# Fitting a minibinder to a MerR-type helix-turn-helix domain

The site on this target, an HTH merR-type domain-containing protein, poses a mixed chemical problem. Tyrosines and aliphatic side chains lie among arginines and carboxylates, so a binder has to cover a greasy surface while accommodating charges of both signs. All structures and changes in binding described here were computed, and none was measured.

Target: MQAMKIGELAKAAHVEVETIRYYERIGLLPAPSRSPNGYRAYAGGHLERLAFIRHCRALDIALVDVAQLLRFVDDPTTDCAEVDALIDSQLTRVRARLDTLQMLERQLVALRSQCGAPDRAAQCGILHELEAPTRGDVCVCHDEHAQ

Starting binder, 76 residues: DDEEERLADRFWRTILRIAEGPNEEDFRELIAIYSRFIDVVTRRGRRDSALALIFDEIYSDMQRRYPDFFAAIEAQ

Predicted starting complex, target first:
């Protein structure tokens, strides 16, 4: 496809029209040409750029870092060490999130280990533990919410 | 395209300034821009718009990168 309207680009790139307009405004996406009718006309290069941004975002790379990566791509004199440092920073962030999720997993496992699985919610140890701070009650099986 | 667009442009320019050298004045401006943008989009029923979600994402990233600056401003 040689030229696309913004709606066609949005569909092809799997992003919202408003997102494309914002990326254009802040310089992540180059300005489109204008059709003879005055509409924005996007080319395959715009689709490729959006696919790159979307891929980076799928790797949980923050938009400010994507902007930096695009500067590196656009400037062939860029030092590879700068790119390496950015990826190392992202790895550190991903590892920190993994640690947080592992901590959450352990907390949920502890909640599931509350005593008894009664037939009714009123007798449920899990619900009782979640309610205890509001009433001051302590689970008869275990006092895991005391602190 | 009016106030939302102006706020969105100021927001990004402030982000770029912080990236060049973080300082308390730019963080105060960032927080003010974000708060005003959220107020504007909420009044317009656009709090779940693509632009608002992008703002949320960028703002959350800035909070993670510079927690001390956000904490210092909140303490005031």
């Amino acid at each position: 496809m040689q030229a696309m309207k913004i709606g066609e680009l949005a569909k092809a790139a799997h992003v919202e029209v408003e997102t494309i307009r914002y990326y254009e405004r802040i310089g992540l996406l180059p300005a489109p040409s204008r059709s003879p009718n005055g509409y924005r006309a996007y080319a395959g290069g715009h689709l490729e750029r959006l696919a790159f941004i979307r891929h980076c975002r799928a790797l949980d790379i923050a938009l400010v870092d994507v902007a930096q990566l695009l500067r590196f791509v656009d400037d062939p004199t860029t030092d590879c060490a700068e790119v390496d440092a950015l990826i190392d920073s992202q790895l550190t962030r991903v590892r920190a999130r993994l640690d947080t999720l592992q901590m959450l997993e352990r907390q949920l496992v502890a909640l599931r280990s509350q005593c008894g699985a009664p037939d009714r919610a009123a007798q449920c140890g899990i619900l009782h533990e979640l309610e205890a701070p509001t009433r001051g009650d302590v689970c008869v099986c275990h006092d895991e919410h005391a602190q | 395209d009016d106030e939302e667009e102006r706020l969105a442009d100021r927001f990004w320019r402030t982000i770029l300034r912080i990236a060049e050298g973080p300082n308390e004045e730019d963080f105060r401006e960032l927080i003010a821009i974000y708060s005003r943008f959220i107020d504007v989009v909420t009044r317009r029923g656009r709090r779940d718009s693509a632009l608002a979600l992008i703002f949320d994402e960028i703002y959350s990233d800035m909070q993670r990168r510079y927690p001390d600056f956000f904490a210092a401003i909140e303490a005031q």

The binder began with helices 1 and 3 against the site. Each variant was compared with its parent, the best design up to that point, and all mutations were in the binder.

## A8F+R46G+E57W

A8 lay against target Y22, while R46 and E57 formed salt bridges with target E18 and R57. The variant seemed, in prediction, to bind far less strongly than the parent. It could not be placed reliably, so crowding and lost charge pairing both remained possible causes.

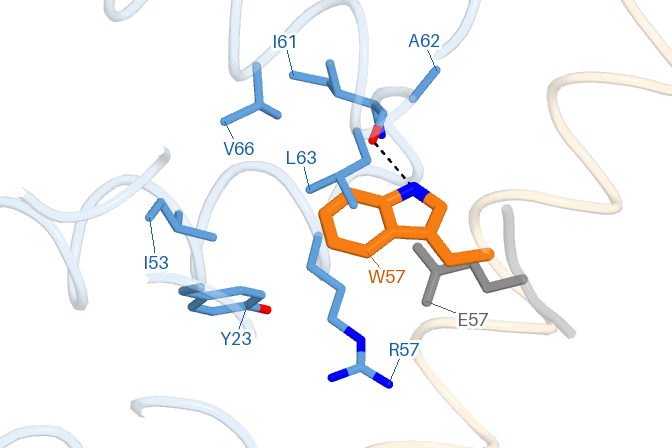
E57W near target Y23, R57 and L63, with the old side chain gray, the new one orange and target residues blue. Only one of the repeated predictions is pictured each time, with dashes for its possible hydrogen bonds; the text counts only contacts that most of the models share.

## R46M+L51M+F55R

R46 paired with target E18. L51 touched target E18 and Y22 and made a backbone hydrogen bond to E18, while F55 grazed Y22. On this prediction, the mutations would make binding much weaker. No dependable pose emerged, and an arginine may have been ill suited to the nonpolar packing around the tyrosine.

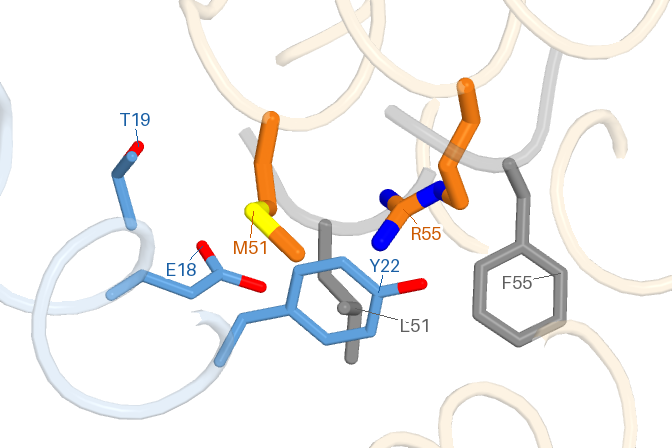
L51M+F55R beside target E18, T19 and Y22.

## E5Q+D9K

E5 bridged target R21 and R25, and D9 brushed R25. Relative to the parent, this variant probably bound far worse in the model. The binder shifted pose, with Q5 on target F72 and K9 against target F72, V73 and P76. Removing two acids and adding a base plausibly made helix 1 a poor neighbor for the arginines.

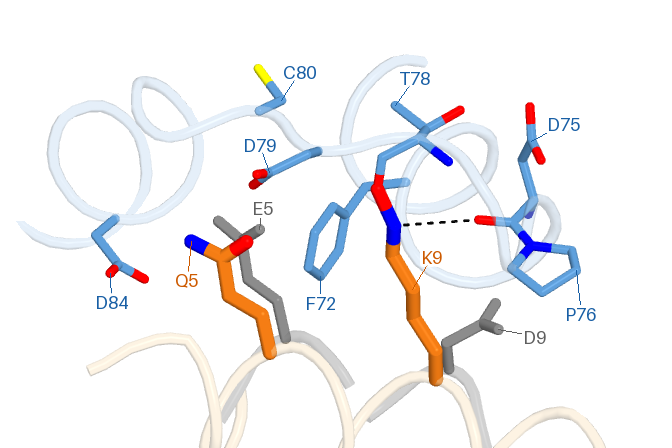
E5Q+D9K near target F72, D75, P76 and T78, with the old binder superposed on the variant's pose.

## E5L+E57S+I58L

E5 paired with target R21 and R25, E57 paired with target R57, and I58 rested on target L63. Predicted binding was far weaker, and the placement was uncertain. Acids had gone from both helices, a likely cost, although I58L could also have contributed.

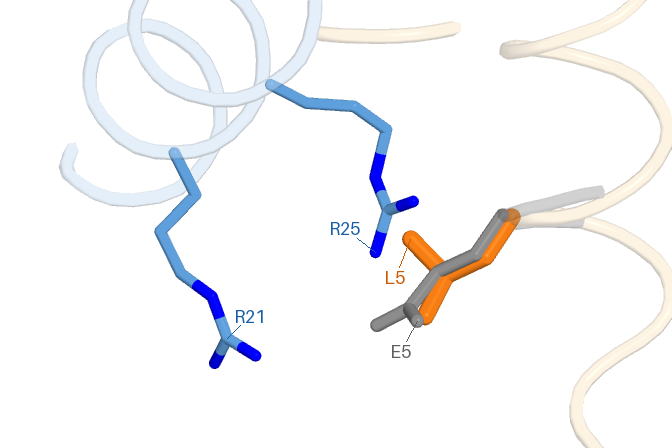
E5L beside target R21 and R25, with the variant superposed on the parent's pose.

## E5D+W12F

E5 reached target R21 and R25, while W12 covered the hydrophobic patch of target I26, L63, V64 and A67. The prediction was that shortening both would weaken binding greatly. Both mutations preserved the general chemistry, and with no trustworthy pose neither could be singled out.

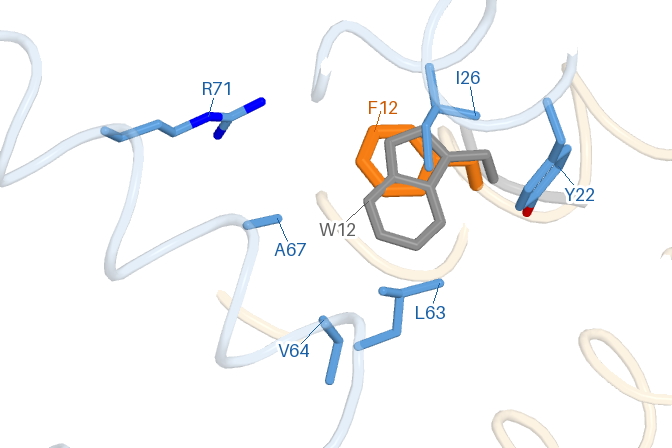
W12F among target Y22, I26, L63, V64 and A67.

## E5D+F55L

E5 again started between target R21 and R25, and F55 only skimmed target Y22. This variant probably bound better in the model, and it became the parent. D5 kept the bridge to R25, L55 settled against Y22, and binder D9 closed on R25. Leucine may have fitted beside the tyrosine more easily than a rigid ring, though its effect was not isolated.

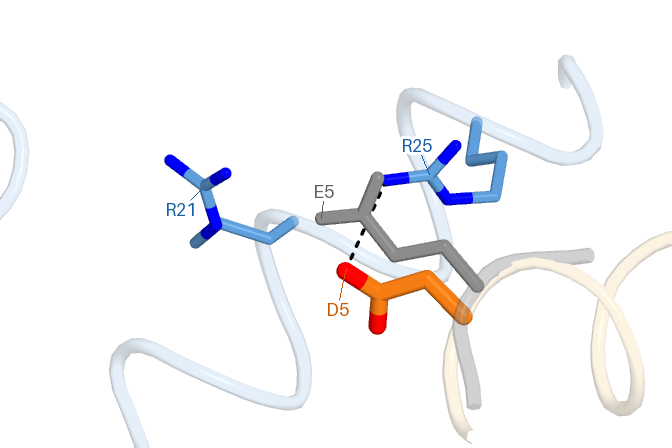
E5D beside target R21 and R25.

## D5E+I15A+E57D

D5 and E57 lay against and paired with target R25 and R57, respectively, and I15 touched target V64. The variant was predicted to bind more strongly and became the parent, retaining L55. E5 and D57 preserved both salt bridges. A15 hardly reached V64, but binder A19 now met it, suggesting that the smaller side chain let helix 1 sit closer.

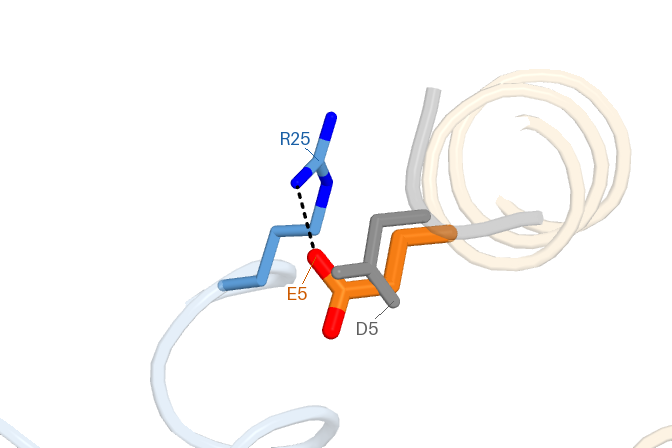
D5E beside target R25.

## L16R+L51F+D57E

L16 touched target V64, L51 sat against target E18 and Y22, and D57 paired with target R57. On this prediction, the mutations would make binding much weaker. E57 kept its bridge, but R16 came near the like charge of target R71, and F51 lost the backbone hydrogen bond to E18. Either could explain the drop.

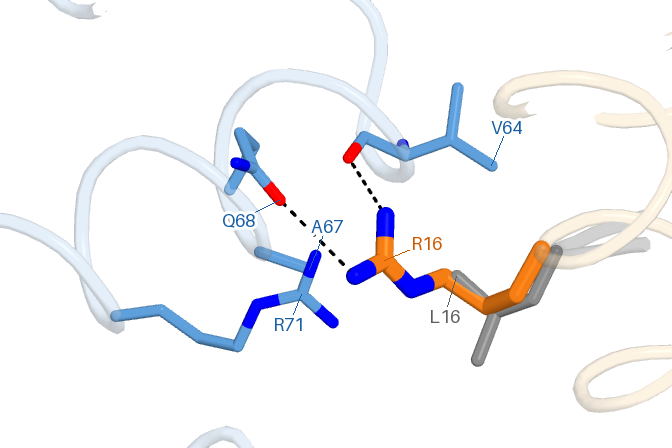
L16R near target V64, A67, Q68 and R71.

## D9E+R13E+R46K

D9 leaned on target R25, R13 grazed it, and R46 bridged target E18. Predicted binding was about the same, so the parent stayed. E9 gained a salt bridge to R25, while E13 and K46 made no lasting contact. Perhaps one ion pair offset the other, or neither exposed pair mattered much.

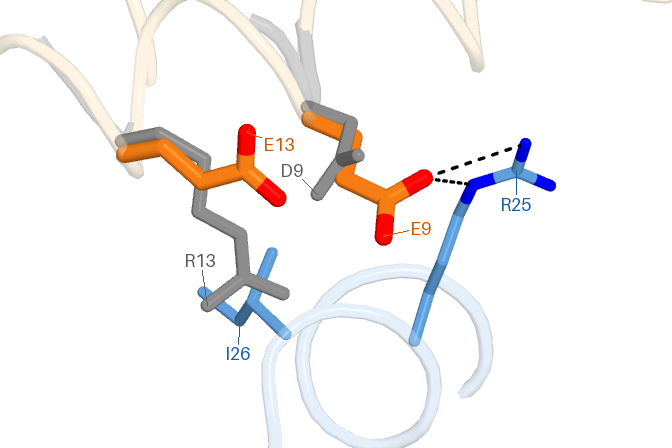
D9E+R13E near target R25 and I26.

## W12F+A50Q

W12 covered the target's hydrophobic patch, and A50 touched target E16 and made a backbone hydrogen bond to target E18. The model suggested about equal binding, and the parent was kept. F12 reached the same patch, Q50 preserved the hydrogen bond, and binder E20 paired with target R71. Phenylalanine could evidently serve here, so the earlier loss with E5D+W12F probably depended on context.

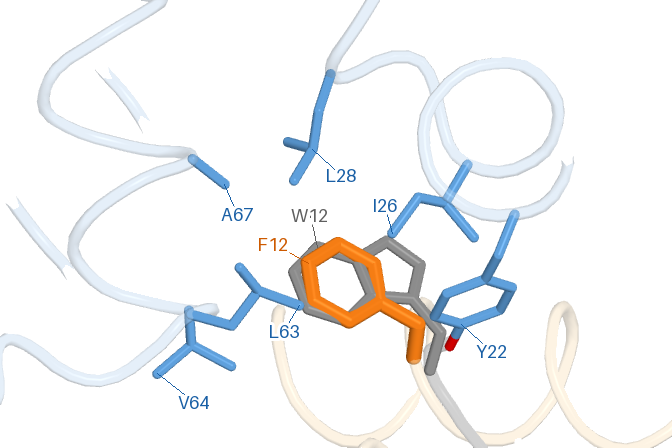
W12F among target Y22, I26, L63, V64 and A67.

## A15L+S49A+R64F

A15 and S49 made glancing contact with target V64 and E18, respectively, and binder R64 sat near the like charge of target R97. Relative to the parent, the variant was predicted to bind worse. F64 met target R93 and A96, and L15 pressed on V64, but binder A19 lost its contact there. The larger side chain at 15 may have pushed helix 1 outward.

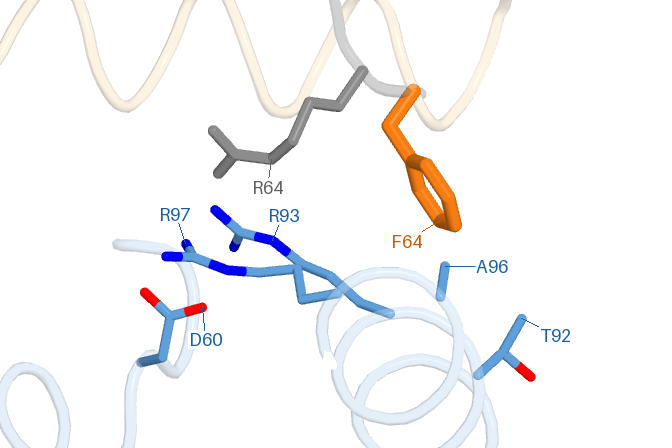
R64F near target R93, A96 and R97.

## E5R+A15E+S49A

E5 paired with target R25, while A15 and S49 just reached target V64 and E18. Computed binding was far weaker, with no reliable placement. In the parent's pose, R5 would face arginines and E15 would bring charge to a valine, both plausible penalties.

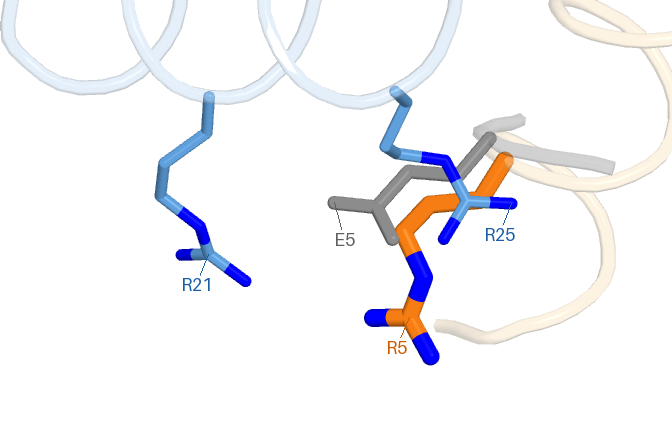
E5R beside target R21 and R25.

## R13M+I58Y

R13 brushed target R25, and I58 rested on target L63. On this prediction, the pair would weaken binding greatly. M13 made no persistent contact. Y58 still touched L63, but binder L55 left target Y22, suggesting that the bulky ring displaced helix 3. New salt bridges from binder D9 and D61 to target R25 and R57 apparently did not compensate.

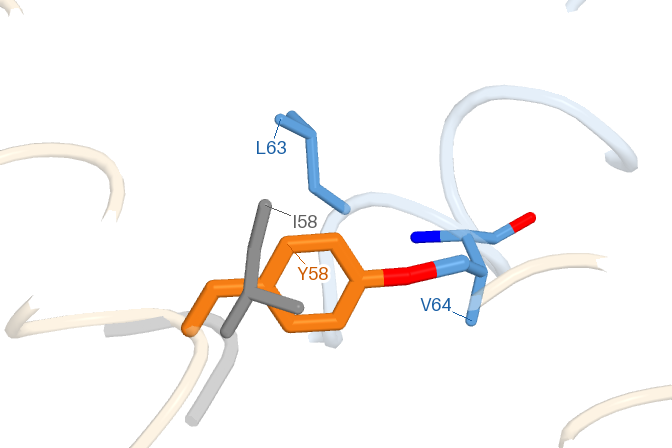
I58Y beside target L63 and V64.

## R6E+L53R+I54V

R6 grazed target R25, L53 had no regular partner, and I54 touched target T19 and Y22. The variant probably bound about the same in the model and was not carried forward. E6 paired with R25 and R53 with target E16, while V54 kept Y22 but lost T19. Modest electrostatic gains may have balanced the lost packing.

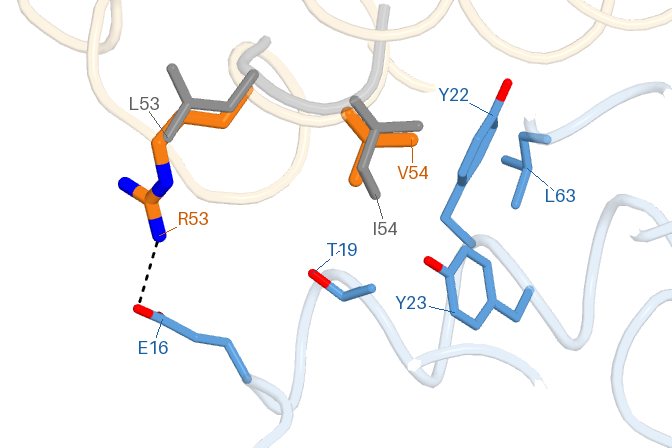
I54V+L53R near target E16, T19 and Y22.

## R6E+W12L

R6 lay at the edge of target R25, and W12 spanned the target's hydrophobic patch. Binding was predicted to be far weaker, and the pose was unresolved. Since R6E had just been tolerated in other company, W12L was the likelier cause, leucine perhaps being too small to replace an aromatic face.

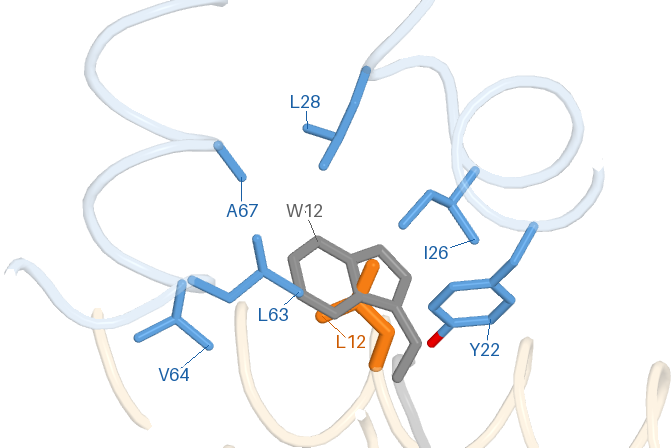
W12L among target Y22, I26, L63, V64 and A67.

## E5D+D57S+D61E

E5 and D57 bridged target R25 and R57, and D61 touched target A62. The prediction was for much weaker binding, with no settled pose. Aspartate at 5 had been accommodated before, so suspicion fell on losing the acid at 57, although D61E was never examined separately.

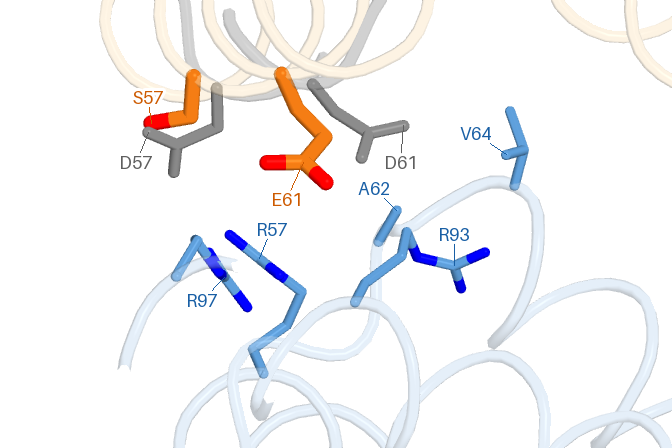
D61E+D57S near target R57, A62 and R93, with the variant superposed on the parent's pose.

## The final design and what the target wants

The best design came from D5E+I15A+E57D. With position 5 restored, it differed from the start by I15A+F55L+E57D. Its predicted binding was far better than the starting binder's, and its interface was modelled with confidence.

Final binder: DDEEERLADRFWRTALRIAEGPNEEDFRELIAIYSRFIDVVTRRGRRDSALALILDDIYSDMQRRYPDFFAAIEAQ

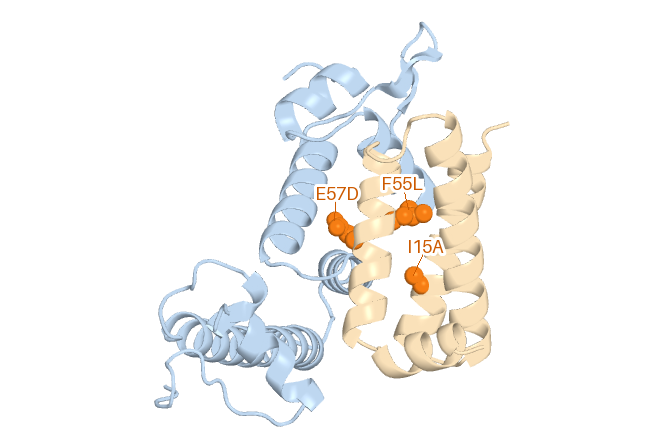
The final complex, with the target pale blue, the binder pale orange and side chains that differ from the start as orange spheres.

The predictions favored a closely fitted hydrophobic core, although every variant combined mutations, so individual assignments remain inferences. Binder position 12 suited an aromatic ring over target I26, L63, V64 and A67. A small residue at 15 accompanied contact of binder L16 and A19 with target V64. On helix 3, aliphatic L51, I54 and L55 surrounded target Y22, I58 met target L63, and the backbone at 50 and 51 hydrogen-bonded to target E18.

Around that core, the predictions favored acids at binder 5 and 57, facing target R25 and R57. Every variant lacking either acid fared far worse, whereas additional peripheral salt bridges brought no net gain. The changes to avoid, on this evidence, were loss of those acids, a small nonaromatic residue at 12, extra bulk at 15, 51 or 58, and positive charge beside the target's arginines.